Substitutions in a minibinder against a Pseudomonas sugar-binding protein

Target, a sugar-binding protein from Pseudomonas: MTNPSSVSLSCVPSPVVPQAVNHVLTLKKPDDSAGVTVEVARWPFMVVNQKTTLHVCGQQADGSSVMLRVADAEPVTQQEFQEGWRRNIAWASLQNLKDGSHLAFVFQAALDGGSCASPVLFPTLCLEVQVPFDNTTTFSATDGTNNWNGWMRGDAATDPRDLTITKDGDIYVLFDNTYTNNSAGTVLKKTFQGLEVGRSYEFGLTVRRWNDKYSVPVLSLNSGAQVIAPATEIPSMAWAPLKGTFTASASQMELQIVNHVATGNGNDYAFREIWVRSI

Starting minibinder: MTEREEMIMVIRAFAKKYPNNKDMILIVMGITGVGYKSLLDIDFDAHTDNQVKYIYTAVLFMEEKLK

The two are predicted to dock like this:
């Protein structure tokens, strides 16, 4: 006797992820935790209490595989019968996925009245995952602390009077009032973790000259001997960016902001923000 | 030849053409619970007839996508 559930499988829907665009899912930490929505439209012979299973499979940043059991033989509810099947995947479950990897959404439903022994596999959704990297330092915190988000003084700014958090109009900035004639060299440095070898990043900052007196500051962005942004005059009191790109050679890299002018006579500047962002 | 054996032949032909297809490796993991490093590594003796059928169905969908 043939099974009356011989519905053509070309008529069952594939899962969809509304947050995906052109088969790409970009993972950003949401402010309020909704995560990623998976929807399956009503299917032929759908009834309340059919058992549904959704496995979401991917690759973690450490190279290991992961399978999320988003639903495991869970019954169709009355609301799902009326409106379609829906689950949310918390951002925390997805936060360690590898950038540029894929996710597969494997959905099954028991169309024979709830037995898990004979589930039907729906067409599988596959997405590319993008995981942005963004480490941005600002000084606009209202508490006025010397929290530099892990940026540390270099040898060109060891005098504690150099590099202070200072109010500039309505914002706070990191101001280098160069006090000594030893102001050339590394001003700020930070070791960045969690970089992906071979991935491209932008290292940049927003800077202005503090006043128009005496020597013009000249700044570069470096990682050791590697020049990321070439030595550039900062001649204006207007805010302007200084930035360059680099390809990560290691998962951990020290980045430096370098002043090329040694004199403490003029040579004053401020940073509004400093960033490292994936491209 | 059995239906299972015919399905395995189709799956193996796909695996020979596309042994490292990232999407299919993930789909096989979702079906079987096993994360193979290559589609050539699939141990069909470890999998039920229904699991083989589902891998076969997924291969047919993937072949159409890859045209």
């Amino acid at each position: 006797m043939t099974n009356p559930s011989s519905v053509s499988l070309s008529c069952v829907p594939s899962p969809v992820v509304p947050q995906a665009v052109n088969h790409v899912l970009t993972l950003k930490k949401p402010d309020d935790s909704a995560g990623v929505t998976v929807e399956v439209a009503r299917w032929p012979f759908m009834v309340v209490n059919q058992k549904t299973t959704l496995h979401v499979c991917g690759q973690q940043a450490d190279g290991s595989s992961v399978m999320l059991r988003v639903a495991d033989a869970e019954p169709v509810t009355q609301q799902e019968f009326q409106e379609g099947w829906r689950r949310n995947i918390a951002w925390a479950s997805l936060q360690n996925l590898k950038d540029g990897s894929h996710l597969a959404f494997v959905f099954q439903a028991a169309l024979d009245g709830g037995s898990c022994a004979s589930p039907v596999l729906f067409p599988t959704l596959c997405l590319e995952v993008q995981v942005p990297f963004d480490n941005t330092t600002t000084f606009s915190a209202t508490d006025g602390t010397n929290n530099w988000n892990g940026w540390m003084r270099g040898d060109a700014a060891t005098d504690p009077r150099d590099l202070t958090i200072t109010k500039d109009g309505d914002i706070y900035v990191l101001f280098d009032n160069t006090y000594t004639n030893n102001s050339a060299g590394t001003v700020l440095k930070k070791t960045f973790q969690g970089l992906e070898v071979g991935r491209s990043y932008e290292f940049g900052l927003t800077v202005r000259r503090w006043n128009d007196k005496y020597s013009v500051p000249v700044l570069s962005l470096n990682s050791g001997a590697q020049v990321i942004a070439p030595a550039t005059e900062i001649p204006s009191m207007a805010w302007a960016p200084l930035k360059g790109t680099f390809t990560a050679s290691a998962s951990q890299m020290e980045l430096q902001i370098v002043n090329h002018v040694a004199t403490g006579n003029g040579n004053d500047y401020a940073f509004r923000e400093i960033w490292v962002r994936s491209i | 030849m059995t239906e299972r054996e015919e399905m395995i032949m189709v799956i193996r032909a796909f695996a020979k053409k596309y042994p490292n297809n990232k999407d299919m490796i993930l789909i096989v993991m979702g079906i079987t619970g096993v994360g193979y490093k290559s589609l050539l590594d699939i141990d069909f003796d470890a999998h039920t007839d229904n699991q083989v059928k589902y891998i076969y169905t997924a291969v047919l969908f993937m072949e159409e996508k890859l045209k």

All structures, and all judgements of whether a change helps or harms binding, are computed rather than measured.

(1) It would seem that Y54Q leaves predicted affinity for the target lower. In the starting design, the first incumbent, Y54 on binder helix 3 lies against target P119 and L121 and hydrogen-bonds to the P119 backbone. The mutant cannot be placed reliably on the target, so it is only an inference that this version of the binder depends on the ring's packing. The substitution is dropped.

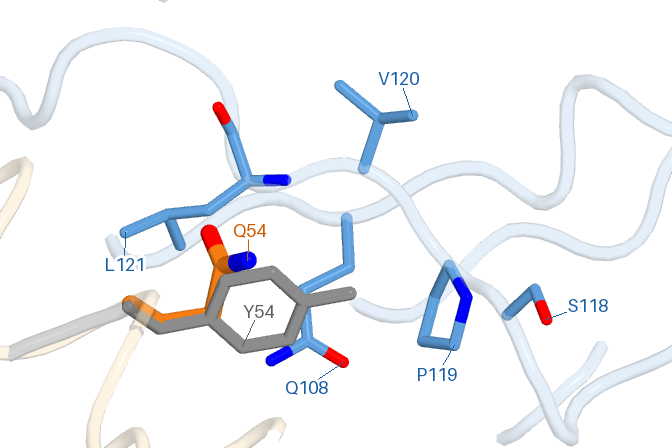
Y54Q laid onto the incumbent's pose near target Q108, P119 and L121, with the old side chain gray, the new one orange and target residues blue. Throughout, dashed lines are the polar contacts of just the one model drawn; the text goes by what most predictions agree on, which may be fewer bonds.

(2) The expectation is that I27L with I31V greatly weakens binding. Both sit on binder helix 2, where I27 rests on target T124 and C126, while I31 only grazes target V106 and L121. No dependable bound structure emerges. I27 has more contact to lose, but this pair alone cannot apportion the effect, and neither change is kept.

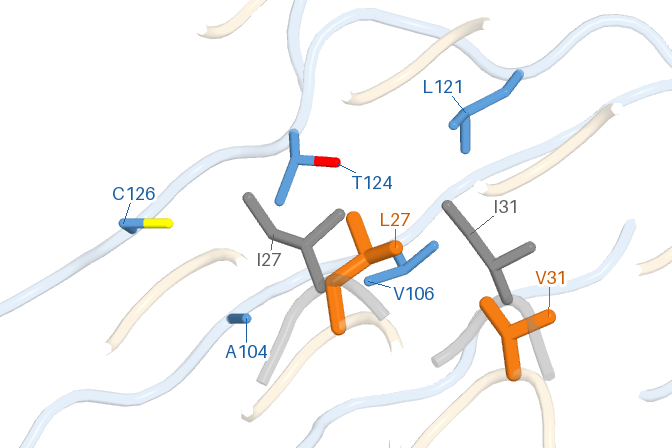
I27L and I31V with target V106, L121, T124 and C126.

(3) With I27E and F61L, the binder is predicted to hold the target far less tightly. Its position becomes uncertain, but glutamate would bring a charge to the spot where isoleucine meets target T124 and C126, and leucine would remove the helix 3 ring that contacts target P123. Either could contribute, and the incumbent stands.

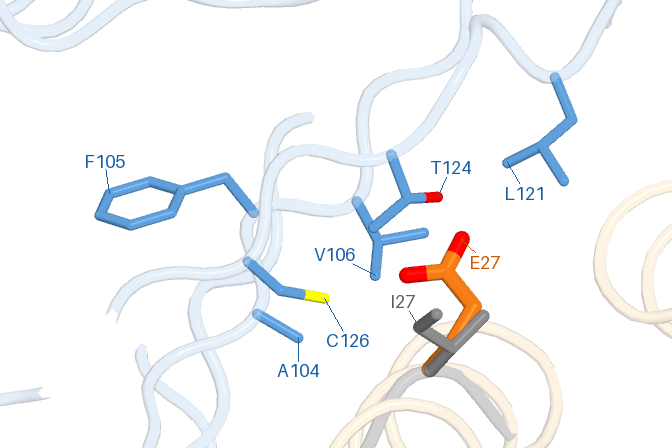
I27E laid onto the incumbent's pose, near target V106, T124 and C126.

(4) When it comes to M29N, modelled binding gets much worse. M29, on binder helix 2, reaches across target C57, S65 and M67. Asparagine is shorter and polar, and probably cannot cover this sulfur-rich patch as flexible methionine does, although the mutant gives no trustworthy geometry to confirm it. M29 is retained.

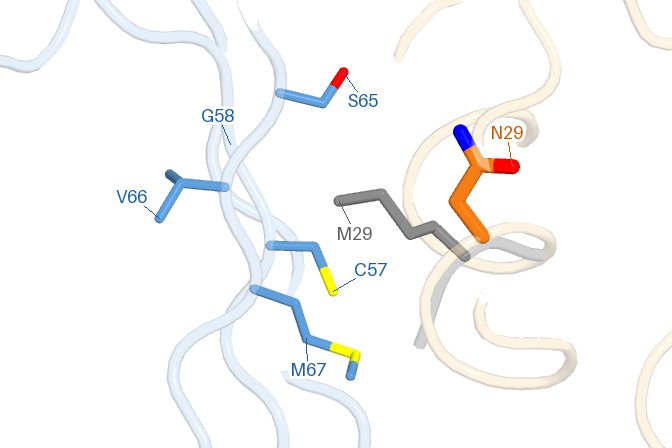
M29N laid onto the incumbent's pose, near target C57, S65 and M67.

(5) It would seem that I27L alone leaves computed affinity far lower. The binder finds no settled position, and this substitution suffices for a loss like that of mutant 2. Leucine matches isoleucine in size and hydrophobicity but branches farther from the backbone, suggesting that the surface at target T124 and C126 selects for shape. I27 stays.

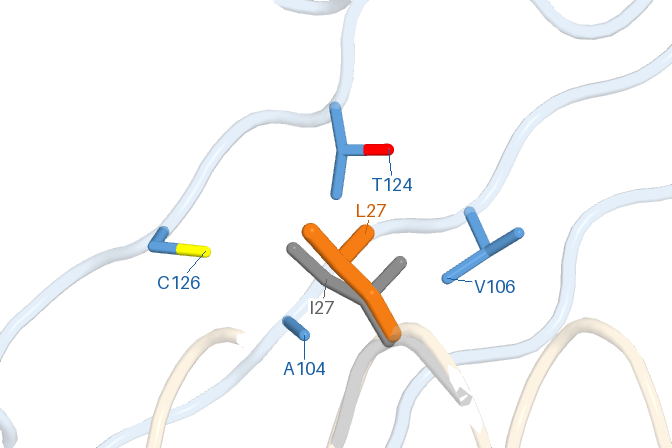
I27L laid onto the incumbent's pose, near target A104, V106, T124 and C126.

(6) The prediction is that L26V with Y54I sharply weakens binding. L26, on binder helix 2, nestles among target C57, G58, H102, L103 and A104. Valine has less reach, and isoleucine at binder position 54 has no side-chain group to hydrogen-bond with target P119. With no reliable model of the complex, both explanations are tentative. The pair is discarded.

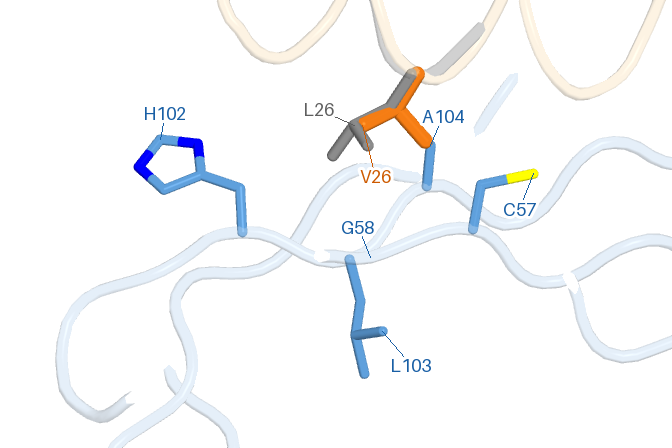
L26V laid onto the incumbent's pose, near target C57, G58, H102 and A104.

(7) With K22P and K67R, the modelled binder appears to bind the target more tightly. K22 on binder helix 2 has no lasting target contact, whereas P22 leans on target H102. Binder loop position 67 makes no steady contact as either residue, and elsewhere binder T57 now meets target L9. Proline may help by offering a compact nonpolar surface and restraining the backbone, though its effect is not isolated. Both substitutions enter the new incumbent.

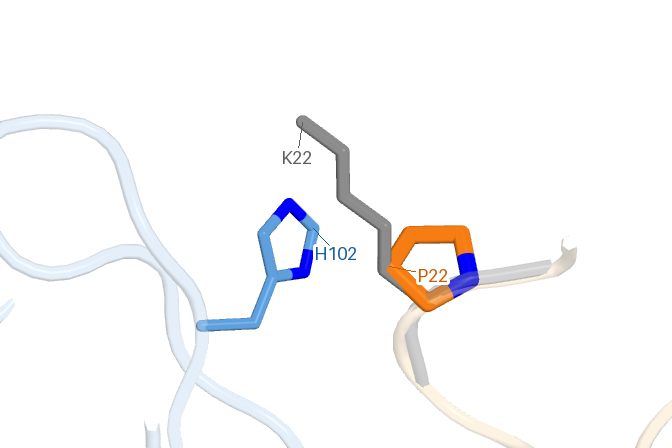
K22P beside target H102.

(8) As for M7H with D23Q, predicted binding gets better. Position 7, on binder helix 1, engages the target neither before nor after. On helix 2, D23 hydrogen-bonds to target H102 and touches target C126, while Q23 packs against both without that bond. Binder L26 also loses contact with target L103. A longer, neutral side chain may suit position 23, but the contacts do not clearly explain the gain or assign it to either substitution. Both are carried forward.

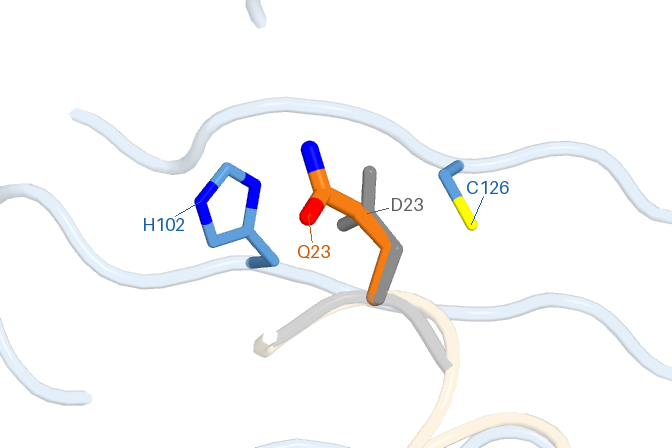
D23Q with target H102 and C126.

(9) It would seem that L26V with I31W leaves predicted affinity much lower. In the incumbent, L26 fits against target C57, G58 and H102, and I31 just brushes target V106 and L121. The mutant has no well-defined docking. Valine may underfill the first site, or bulky tryptophan may crowd the second. The incumbent is unchanged.

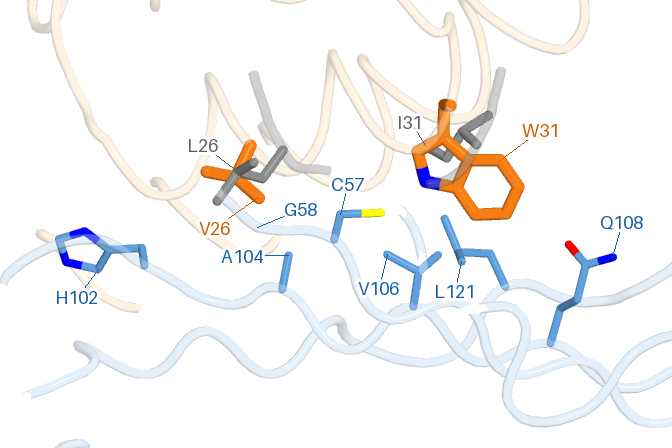
L26V and I31W with target C57, G58, H102, V106 and L121.

(10) The expectation is that Y54Q, made on the current incumbent, strengthens binding. Glutamine gives up the ring's packing on target P119, but keeps the hydrogen bond to its backbone and the contact with target L121, and adds a hydrogen bond to target Q108. Binder N50 also gains contact with target S118 and a bond to the P119 backbone. The same substitution is unfavorable in mutant 1, so its value depends on the background. Possibly the intervening changes steady the binder enough for this polar network to form. Q54 joins the incumbent.

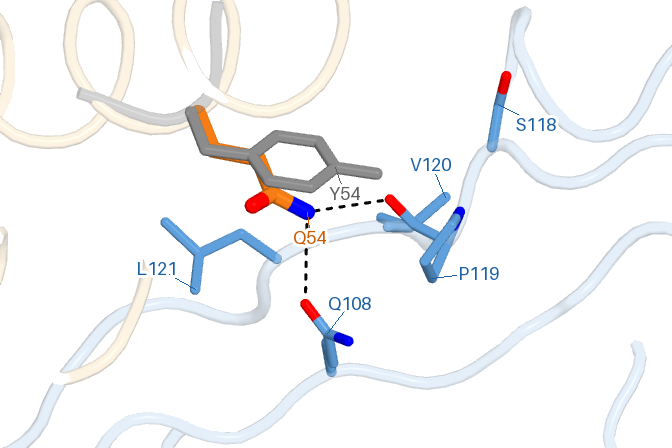
Y54Q with target Q108, S118, P119 and L121.

(11) With L26F and A58K, the binder is computed to bind far less tightly. F26 keeps leucine's partners and also reaches target Q59. On helix 3, where A58 scarcely meets target L121, K58 presses against it and hydrogen-bonds to target T124 and the F122 backbone. However, binder N50 loses its hold on target S118 and P119, and binder T57 parts from target L9. One or both larger side chains may displace helix 3, at a cost the added contacts do not repay. Neither is kept.

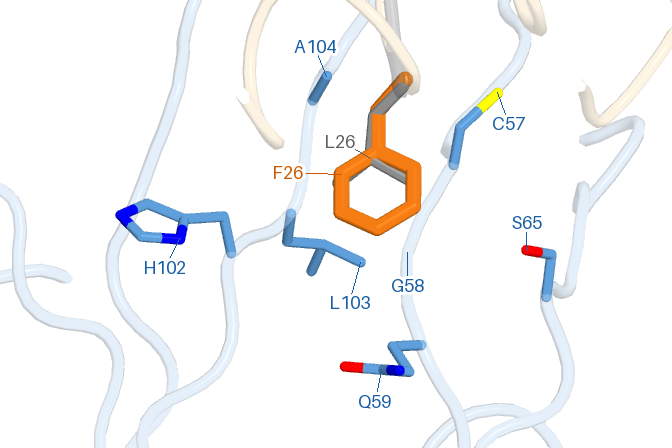
L26F with target C57, G58, Q59 and H102.

(12) When it comes to L26A with M29S, predicted binding gets far worse. Alanine removes most of the side chain that meets target C57, G58 and H102, and serine most of the one spanning target C57, S65, V66 and M67. No credible bound arrangement results, presumably because helix 2 loses so much hydrophobic surface. The incumbent remains.

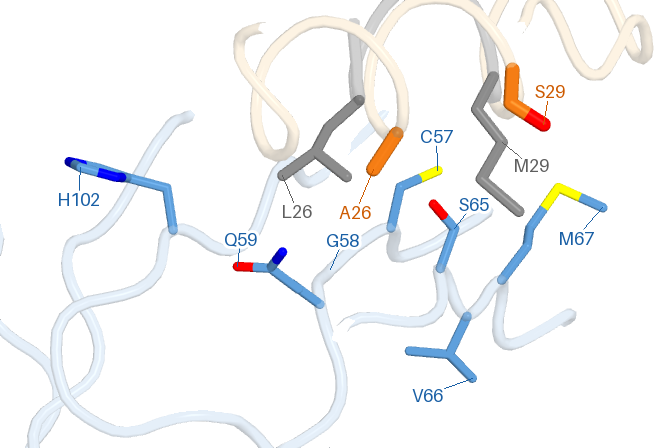
L26A and M29S with target C57, G58, S65, M67 and H102.

(13) It would seem that M29L with I31Q leaves modelled affinity much lower. L29 still contacts target C57 and M67 but no longer reaches S65 or V66. I31 packs against target L121 in this incumbent, whereas polar Q31 only skims it and target V106. Binder N50 also loses its bond to the target P119 backbone. Thinner packing at either substituted position could account for the decline, and both changes are rejected.

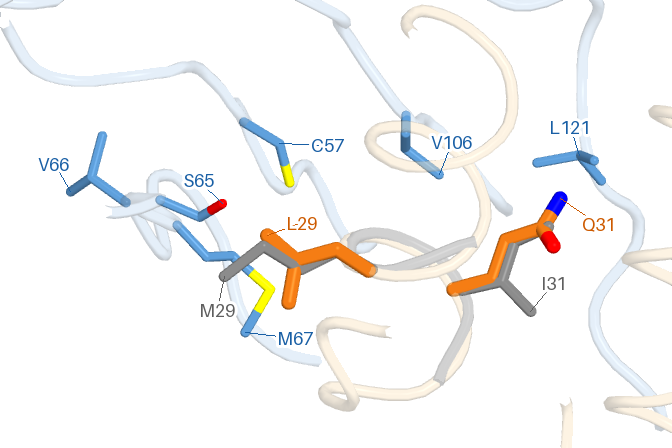
M29L and I31Q with target C57, S65, V66, M67, V106 and L121.

(14) The prediction is that G30H severely weakens binding. G30, on binder helix 2, hydrogen-bonds through its backbone to target H55. Having no side chain probably lets the helix approach the target's strands closely, and a histidine ring would obstruct this, although the mutant's placement is too uncertain to show a clash. G30 is retained.

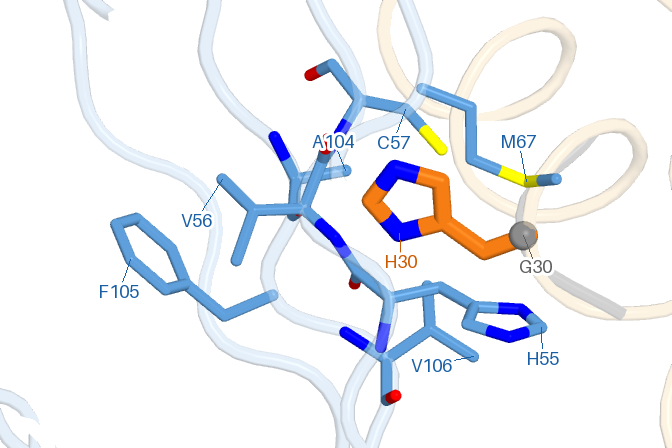
G30H laid onto the incumbent's pose, near target H55, C57, M67 and V106.

(15) With G30Q, the binder is expected to bind much less tightly. No convincing complex forms, so the fate of the backbone bond to target H55 is unknown. Flexible glutamine fares badly as histidine does, which points to a lack of room, though small replacements are untested. The incumbent stands.

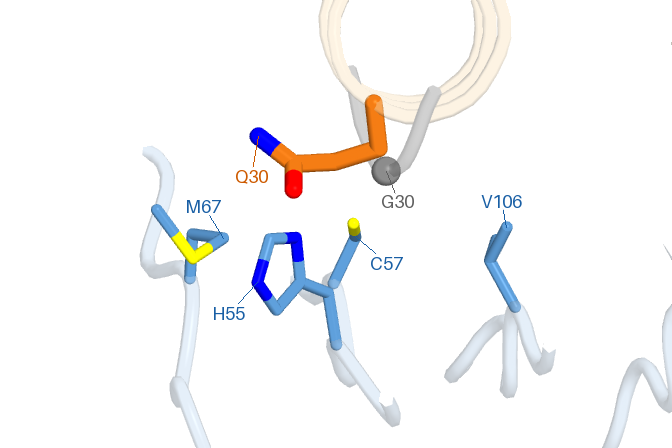
G30Q with target H55, C57, M67 and V106.

The best design overall is mutant 10, which carries M7H, K22P, D23Q, Y54Q and K67R. It is predicted to bind far better than the starting design, and its interface is modelled with confidence.

Final minibinder: MTEREEHIMVIRAFAKKYPNNPQMILIVMGITGVGYKSLLDIDFDAHTDNQVKQIYTAVLFMEEKLR

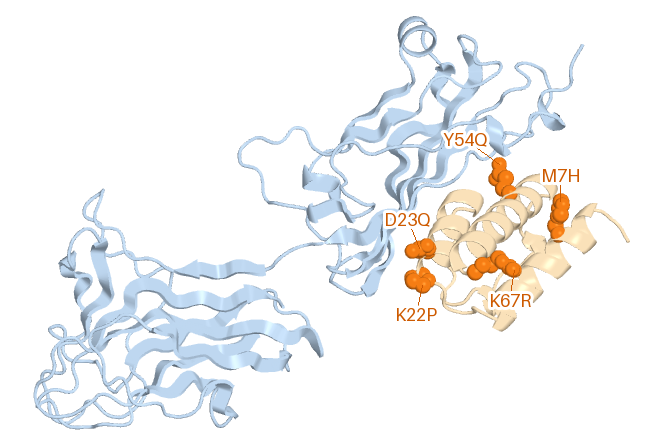
The whole final complex, with the target pale blue, the binder pale orange and side chains that differ from the start shown as orange spheres.

The predictions favor a binder that lays closely fitted hydrophobic side chains from helix 2 against the target's strands. This means leucine at 26 for target C57, G58 and H102, isoleucine at 27 for target T124 and C126, and a long, flexible methionine at 29 for target C57 and S65 to M67. Glycine at 30 bonds to target H55, and isoleucine at 31 meets target L121. Single substitutions support I27, M29 and G30, while the case for L26 and I31 rests on paired changes. Proline at 22 and neutral glutamine at 23 are favored beside target H102, though each arrives with a second substitution.

On helix 3, the predictions favor amides at 50 and 54 that hydrogen-bond to the target P119 backbone, with Q54 also reaching target Q108, while binder T57 and F61 rest on target L9. Glutamine outperforms tyrosine at 54 only in the later background. The changes to avoid are bulk at binder position 30, altered branching at 27 and a short polar residue at 29, and probably also resizing L26 or adding contacts at the expense of those helix 3 already makes.